Designing a minibinder against EspC

The target is the excreted virulence factor EspC from Saccharopolyspora, possibly a single domain of it: MSESVSVSGHQALYVDLDRAPELLAELDGVREKYEAAQDVAYELSRIMPPFGDDVTVEVFRQLGERAQGGERSLFDTAQGMIDWIDGFKAAVQKAIDEHKRIDNETWMA

The starting binder has 70 residues: MSAFKRELLKLLKKTYKILKHYYRYTGDKEIGRLIKKFKNAIKNPEKVSADTLLDLLQDAKDIIKRWQNQ

Predicted starting complex, target first:
């Protein structure tokens, strides 16, 4: 059975509710990869320079900025993907729950 | 190329410079092998998945942290 779910204001996505548990598991797997990226970014941004010369300090500063230094950092890019995934998972779960409610009411009639 | 993969590549290029710095001072063969993988991924980014780029960054983080904890 397929149901339309809205993930963005510009299009509806059609979800095969019979395969929705597999989709949710795939989204969890993808979400974990973005979280792993954030973990790496966090750890890289906290690495202390092993030497105190200006060149070494600047290279480590640039690493930290790219890892977690703002809107175009890896950390923030991954967060945007996580936020999108969470919204999509919620919409899919809502469709699953509505299908179960309707199906249960039909059988009890 | 996705924005996520693009940001991974940018960070990988910065990490590559740091790995070369550590290799110069340590001679660690494991770092040397990782540098080759980094160089290959940077040269041919369309042949490398985002998952592989993330794995490479994980490996680099682990090696650097091991050296800093000695």
């Amino acid at each position: 059975m397929s149901e339309s779910v809205s993930v963005s204001g510009h299009q509806a996505l059609y979800v095969d509710l019979d395969r929705a548990p597999e989709l949710l598991a795939e989204l969890d797997g993808v979400r974990e990869k973005y979280e792993a990226a954030q973990d790496v970014a966090y750890e890289l941004s906290r690495i202390m320079p092993p030497f105190g010369d200006d060149v070494t300090v600047e290279v480590f500063r640039q690493l930290g900025e790219r890892a977690q230094g703002g809107e175009r950092s890896l950390f923030d890019t991954a967060q945007g993907m996580i936020d999108w995934i969470d919204g999509f998972k919620a919409a899919v779960q809502k469709a699953i729950d509505e299908h179960k409610r309707i199906d249960n009411e039909t059988w009890m009639a | 190329m996705s924005a996520f993969k693009r940001e991974l590549l940018k960070l990988l290029k910065k990490t590559y410079k740091i790995l070369k710095h550590y290799y110069r001072y340590t001679g660690d063969k494991e770092i040397g092998r990782l540098i080759k993988k980094f160089k290959n991924a940077i040269k041919n980014p369309e042949k490398v998945s985002a998952d592989t780029l993330l794995d490479l960054l994980q490996d680099a983080k682990d090696i650097i942290k091991r050296w800093q904890n000695q």

The site is mostly helical. The binder's first helix lies along target residues including Phe60, Leu63, Arg66 and Leu74, and reaches a target loop at Pro50 and Phe51. Its third helix follows the target from Lys33 to Met48. Every structure and binding outcome here is a computer prediction, and none comes from an experiment. Each replacement changes one binder residue in the best design so far.

1. Problem: Leu8→Gln changes a first-helix residue that rests against target Leu74. Where does this design stand relative to the starting one? Solution: Ahead in predicted binding, so Gln8 is kept. It still touches Leu74, while binder Phe4 gains target Ala78 and binder Glu7 gains target Arg72. Binder Lys10 leaves target Arg66. The position may be exposed enough to suit a polar tip.

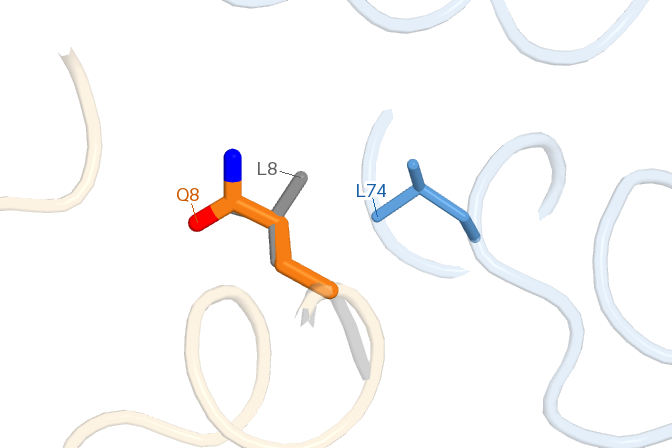
Leu8→Gln beside target Leu74, with the old side chain in gray, the new one in orange and the target's residues in blue. Only one of the repeated predictions is pictured each time, with dashes for its possible hydrogen bonds; the text follows the consensus of the predictions, so the two can differ.

2. Problem: Asp51→Leu replaces a third-helix residue that forms a salt bridge with target Lys33. Does it outperform the best design so far? Solution: No, it is predicted to bind far worse, and Asp51 stays. No reliable complex emerges, so the contacts cannot show whether the missing charge or something particular to leucine is responsible.

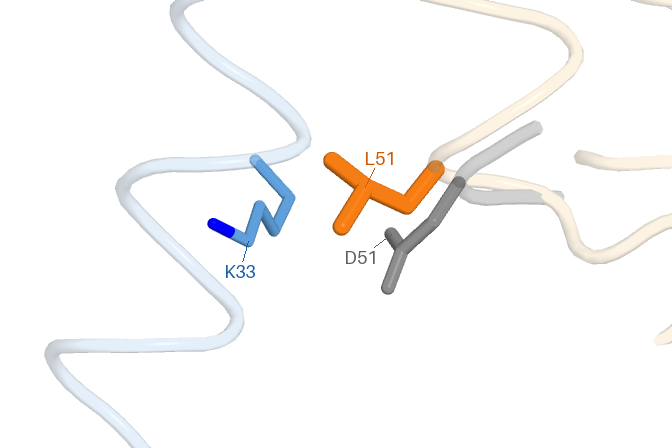
Asp51→Leu beside target Lys33.

3. Problem: Tyr22→Leu alters a first-helix residue that only grazes target Pro50 and Phe60. Should it go into the next round? Solution: No, it seems to undermine modelled binding. Leu22 brushes only Pro50, although binder Lys10 and Ile64 gain contacts. The longer aromatic side chain probably reaches this surface better.

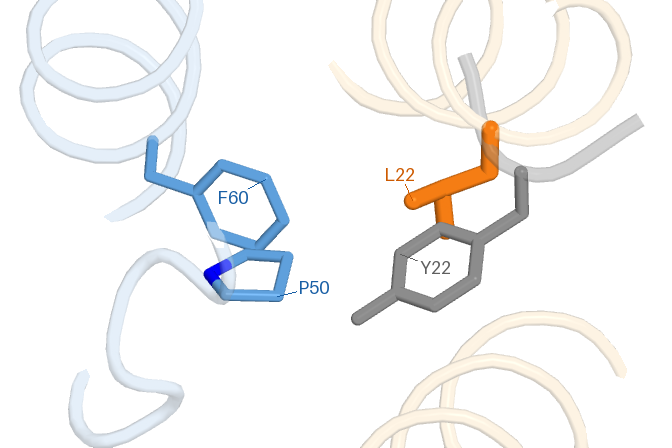
Tyr22→Leu with target Pro50 and Phe60.

4. Problem: Ile18→Phe puts a ring where the first helix meets target Val59 and Phe60. What is the effect on binding? Solution: Negative, by prediction, so it is dropped. Phe18 touches the same residues, which suggests that it adds bulk without improving the fit.

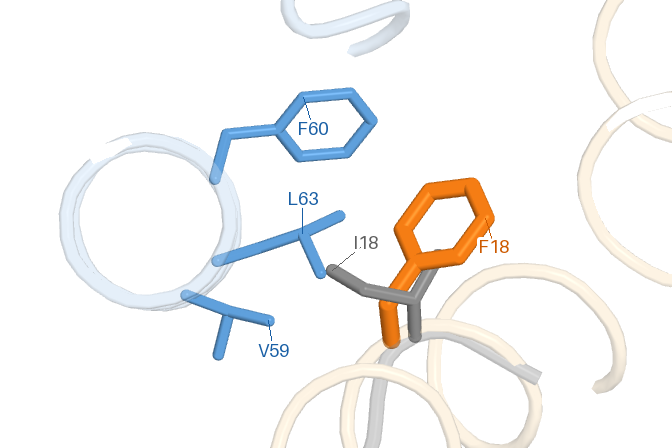
Ile18→Phe with target Val59, Phe60 and Leu63.

5. Problem: Lys61→Leu changes a third-helix residue lying against target Glu43 and Leu44. Is it true that recognition would suffer? Solution: Not true; predicted recognition stays about steady, and Lys61 remains. Leu61 keeps both contacts and adds target Ile47. Leucine may stand in for the greasy stem of lysine.

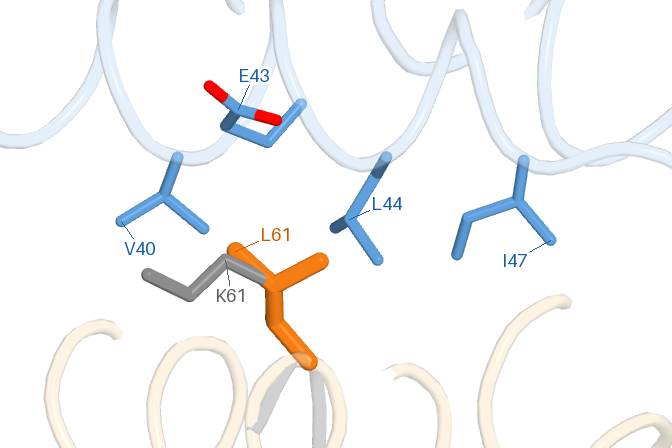
Lys61→Leu with target Val40, Glu43, Leu44 and Ile47.

6. Problem: Leu54→Lys alters the third helix where it sits on target Ala36, Ala37 and Val40. Can I order it without worrying about losing binding? Solution: No, predicted binding drops sharply, and Leu54 stays. The binder cannot be placed with confidence, probably because burying a charge on this nonpolar patch is costly.

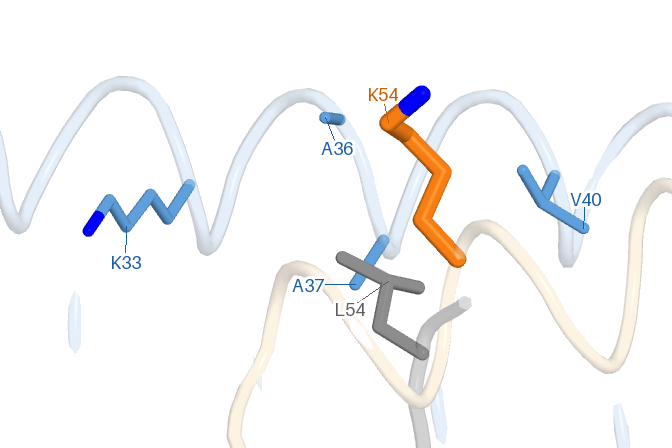
Leu54→Lys with target Lys33, Ala36, Ala37 and Val40.

7. Problem: Glu7→Pro replaces a first-helix residue that makes a salt bridge to target Arg66 and touches target Arg72, Leu74 and Thr77. Where does this design stand? Solution: Far behind in predicted binding, so Glu7 stays. No dependable arrangement is found. Proline removes the charge and tends to disrupt helices, and either could contribute.

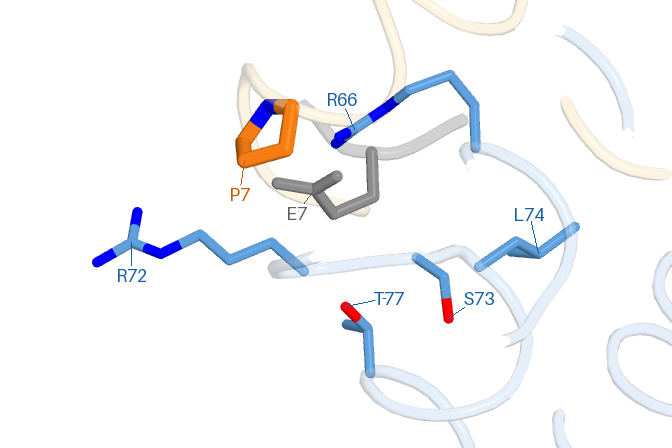
Glu7→Pro with target Arg66, Arg72, Leu74 and Thr77.

8. Problem: Lys14→Trp changes a first-helix residue that hydrogen-bonds to target Gln62 and lies along target Leu63 and Arg66. Does it outperform the best design so far? Solution: No, its computed binding is far poorer, and Lys14 stays. The binder's placement becomes uncertain. A broad, rigid ring may not fit where the slender lysine reaches its partner.

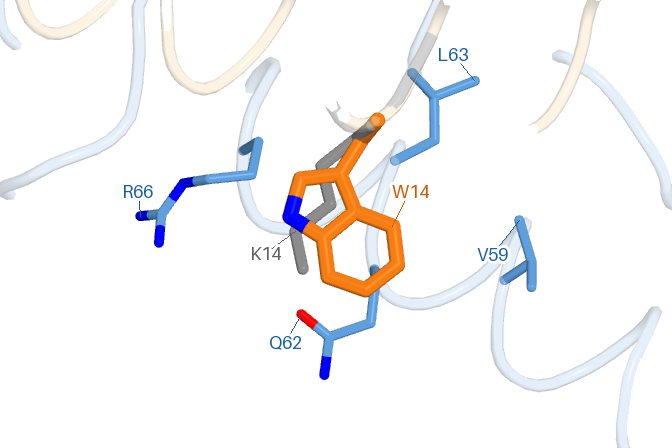
Lys14→Trp with target Val59, Gln62, Leu63 and Arg66.

9. Problem: Ile18→Ser puts a small polar residue where isoleucine touches target Val59 and Phe60. Should it go into the next round? Solution: Yes, it boosts predicted binding greatly and is kept. Ser18 touches only Phe60. Binder His21 gains target Val55 and binder Lys10 regains target Arg66, while binder Glu7 loses target Leu74. A smaller side chain may let the helix settle better, but Phe18 brings the same gains, so these contacts alone do not explain the result.

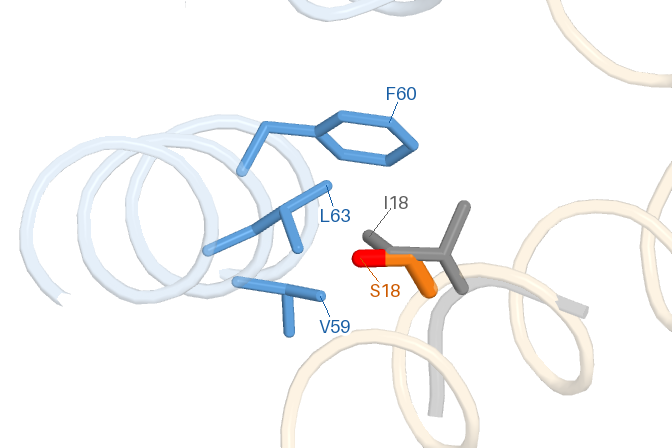
Ile18→Ser with target Val59, Phe60 and Leu63.

10. Problem: Asn44→His alters a binder loop residue with no lasting target contact. What is the effect on binding? Solution: Neutral, as modelled, and Asn44 stays. His44 also stays clear of the target, which probably explains why little changes, though binder Gln68 picks up target Ile47.

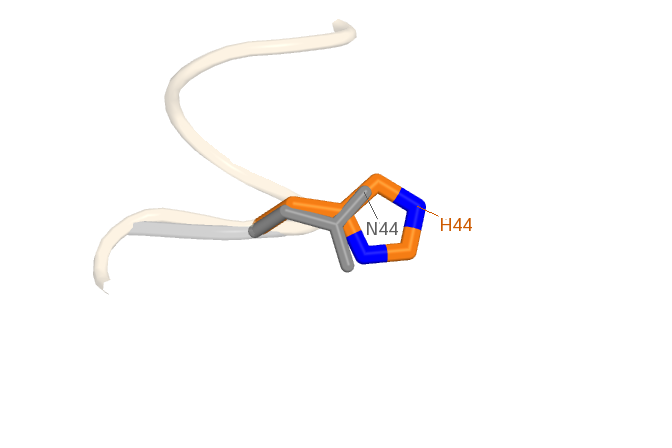
Asn44→His, with no target residue near enough to draw.

11. Problem: His21→Ala shortens a first-helix residue that touches target Val55 and hydrogen-bonds to target Thr56. Is it true that recognition would suffer? Solution: True, predicted recognition is badly impaired, and His21 stays. Ala21 makes no steady contact, the binder shifts, and its Glu7 loses the salt bridge to target Arg66. Histidine seems to hold this end of the helix in place.

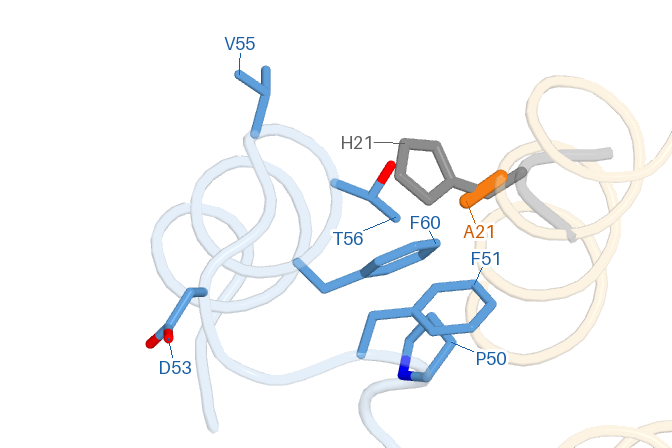
His21→Ala with target Pro50, Phe51, Val55, Thr56 and Phe60.

12. Problem: Leu54→Val puts a shorter nonpolar residue where leucine covers target Ala36, Ala37 and Val40. Can I order it without risking binding? Solution: No, binding is expected to drop, so Leu54 stays. Val54 keeps both alanines but misses Val40, which binder Leu57 now touches. Binder Phe4, Gln8 and Lys61 also lose contacts. Leucine's reach appears to matter along with its greasiness.

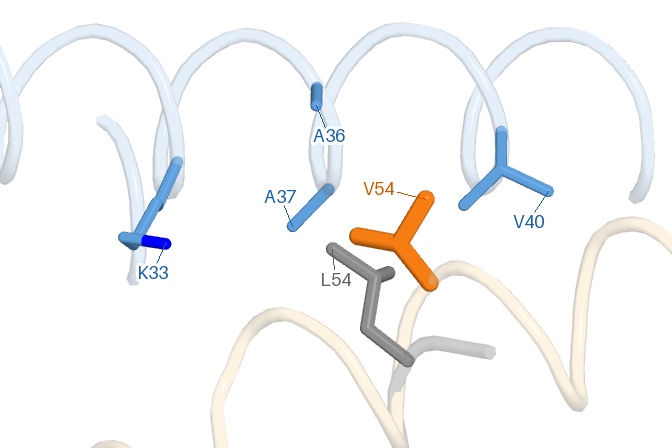
Leu54→Val with target Lys33, Ala36, Ala37 and Val40.

13. Problem: Thr15→Tyr enlarges a first-helix residue in faint contact with target Leu44 and Leu63. Where does this design stand against the best design so far? Solution: Far behind, by prediction, and Thr15 stays. No convincing complex forms in the model. The gap between the proteins may be too narrow for tyrosine.

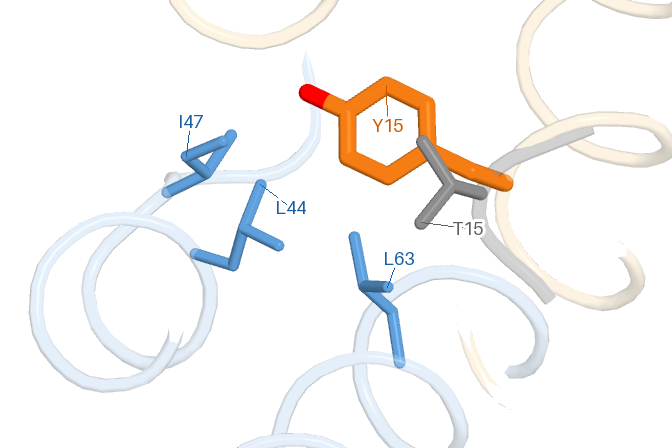
Thr15→Tyr with target Leu44, Ile47 and Leu63.

14. Problem: Glu7→Trp replaces a residue that now forms salt bridges with target Arg66 and Arg72 and touches target Thr77. Does it outperform the best design so far? Solution: No, predicted binding falls far short, and Glu7 stays. Trp7 hydrogen-bonds to the backbone of target Leu74 and lies against it, Thr77 and Ala78. The binder shifts, however, and its Phe4 leaves target Ala37, Leu74 and Ala78. The new contacts apparently cannot make up for lost charge pairing and a displaced Phe4.

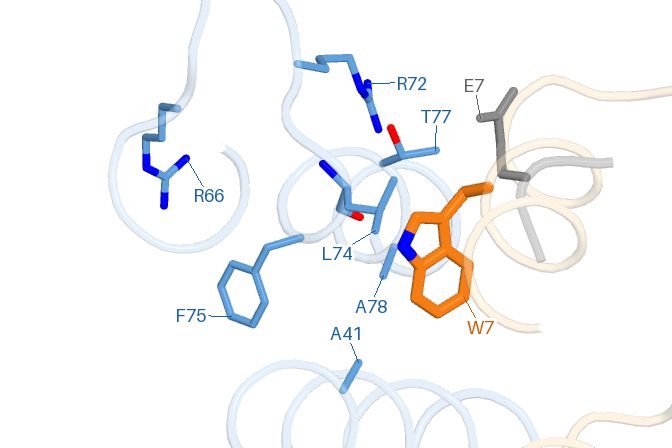
Glu7→Trp with target Arg66, Arg72, Leu74, Thr77 and Ala78.

15. Problem: Leu11→Ala trims a first-helix residue set among target Leu44, Arg66, Ala67 and Leu74. Should it go into the next round? Solution: No, it severely undermines modelled binding. Ala11 touches target Ser73 and Leu74 in a shifted complex, and binder Phe4 slides toward target Gly80 and Met81. Leucine likely acts as a hydrophobic anchor that positions the helix.

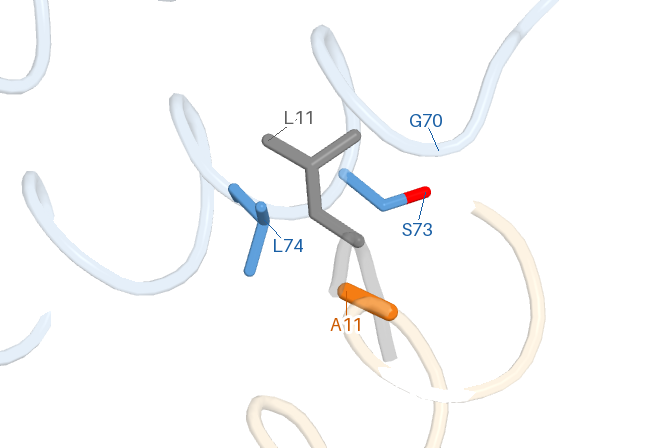
Leu11→Ala with target Gly70, Ser73 and Leu74, the old binder overlaid on the new placement.

16. Problem: Asp51→Tyr swaps the salt-bridge partner of target Lys33 for an aromatic residue. What is the effect on binding? Solution: Neutral, by prediction, and Asp51 stays. Tyr51 lies against Lys33, and this packing may compensate for the charge pair. The salt bridge thus looks dispensable here, although leucine fares far worse in an earlier background.

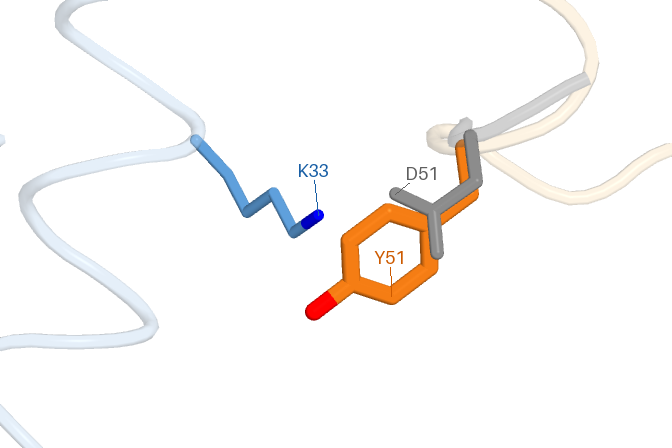
Asp51→Tyr beside target Lys33.

17. Problem: Lys29→Pro changes a second-helix residue with no stable target contact. Is it true that recognition would suffer? Solution: Not true; predicted recognition improves, and Pro29 is kept. It makes no steady contact either, but binder His21 trades target Val55 for Phe60, binder Tyr22 hydrogen-bonds to the backbone of target Met48, and binder Arg24 meets target Phe51. Proline is often comfortable near the start of a helix and may steady the neighboring turn.

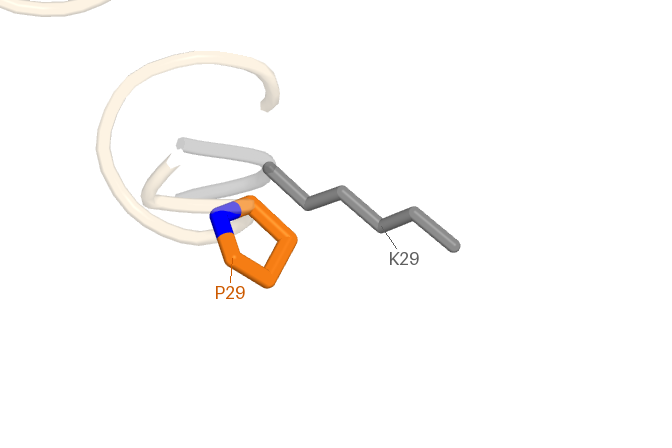
Lys29→Pro, with no target residue near enough to draw.

18. Problem: Lys61→His places a ring where lysine lies along target Glu43 and Leu44. Can I order it without fear of losing binding? Solution: No, computed binding drops steeply, and Lys61 stays. His61 hydrogen-bonds to Glu43 but loses Leu44. Binder Lys65 loses its salt bridge to Glu43, and binder Arg24 leaves target Phe51. Since leucine is tolerated here, aliphatic packing against Leu44 may matter more than the new bond.

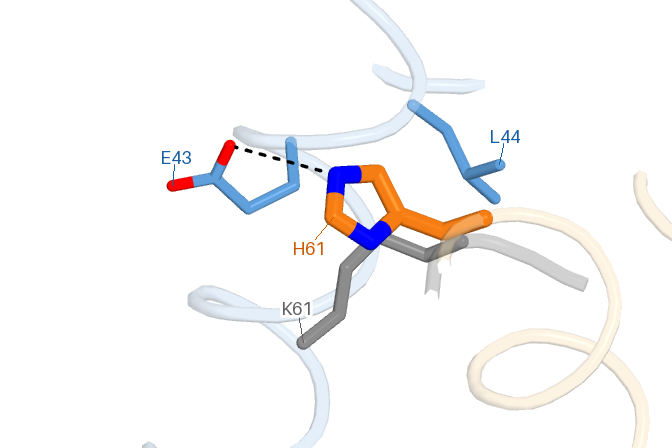
Lys61→His with target Glu43 and Leu44.

The best design overall carries Leu8→Gln/Ile18→Ser/Lys29→Pro. It is predicted to bind far better than the start, with a confidently modelled interface.

Its sequence is: MSAFKREQLKLLKKTYKSLKHYYRYTGDPEIGRLIKKFKNAIKNPEKVSADTLLDLLQDAKDIIKRWQNQ

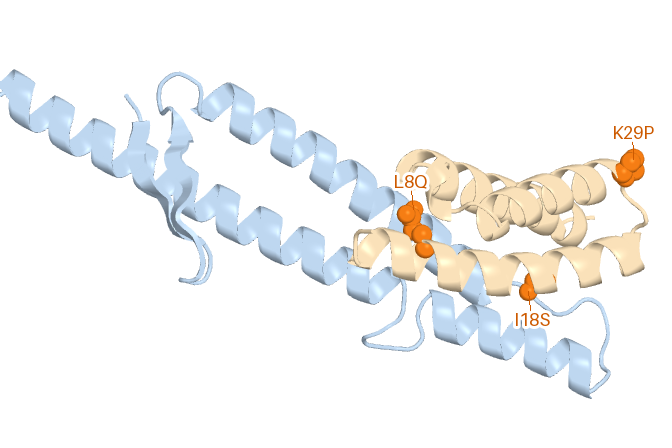
The final complex, with the target in pale blue, the binder in pale orange and the side chains that differ from the start as orange spheres.

Against this target, the predictions favor a binder with full-sized hydrophobic anchors: Leu11 between target Leu44 and Leu74, and Leu54 over target Ala36, Ala37 and Val40. Binder Phe4 also packs broadly, though it is untested. Around these, they favor an acidic Glu7 facing target Arg66, a slender Lys14 bonding to target Gln62, His21 bonding to target Thr56, and an aromatic Tyr22 by the target loop. Binder position 61 accepts lysine or leucine, and position 51 aspartate or tyrosine.

The predicted gains come from a polar glutamine at binder position 8, a small serine at 18 and a proline outside the interface at 29. The predictions disfavor large rings at 7, 14, 15 and 18, proline at 7, leucine at 51, lysine at 54, histidine at 61, and shorter side chains at 11, 21, 22 and 54.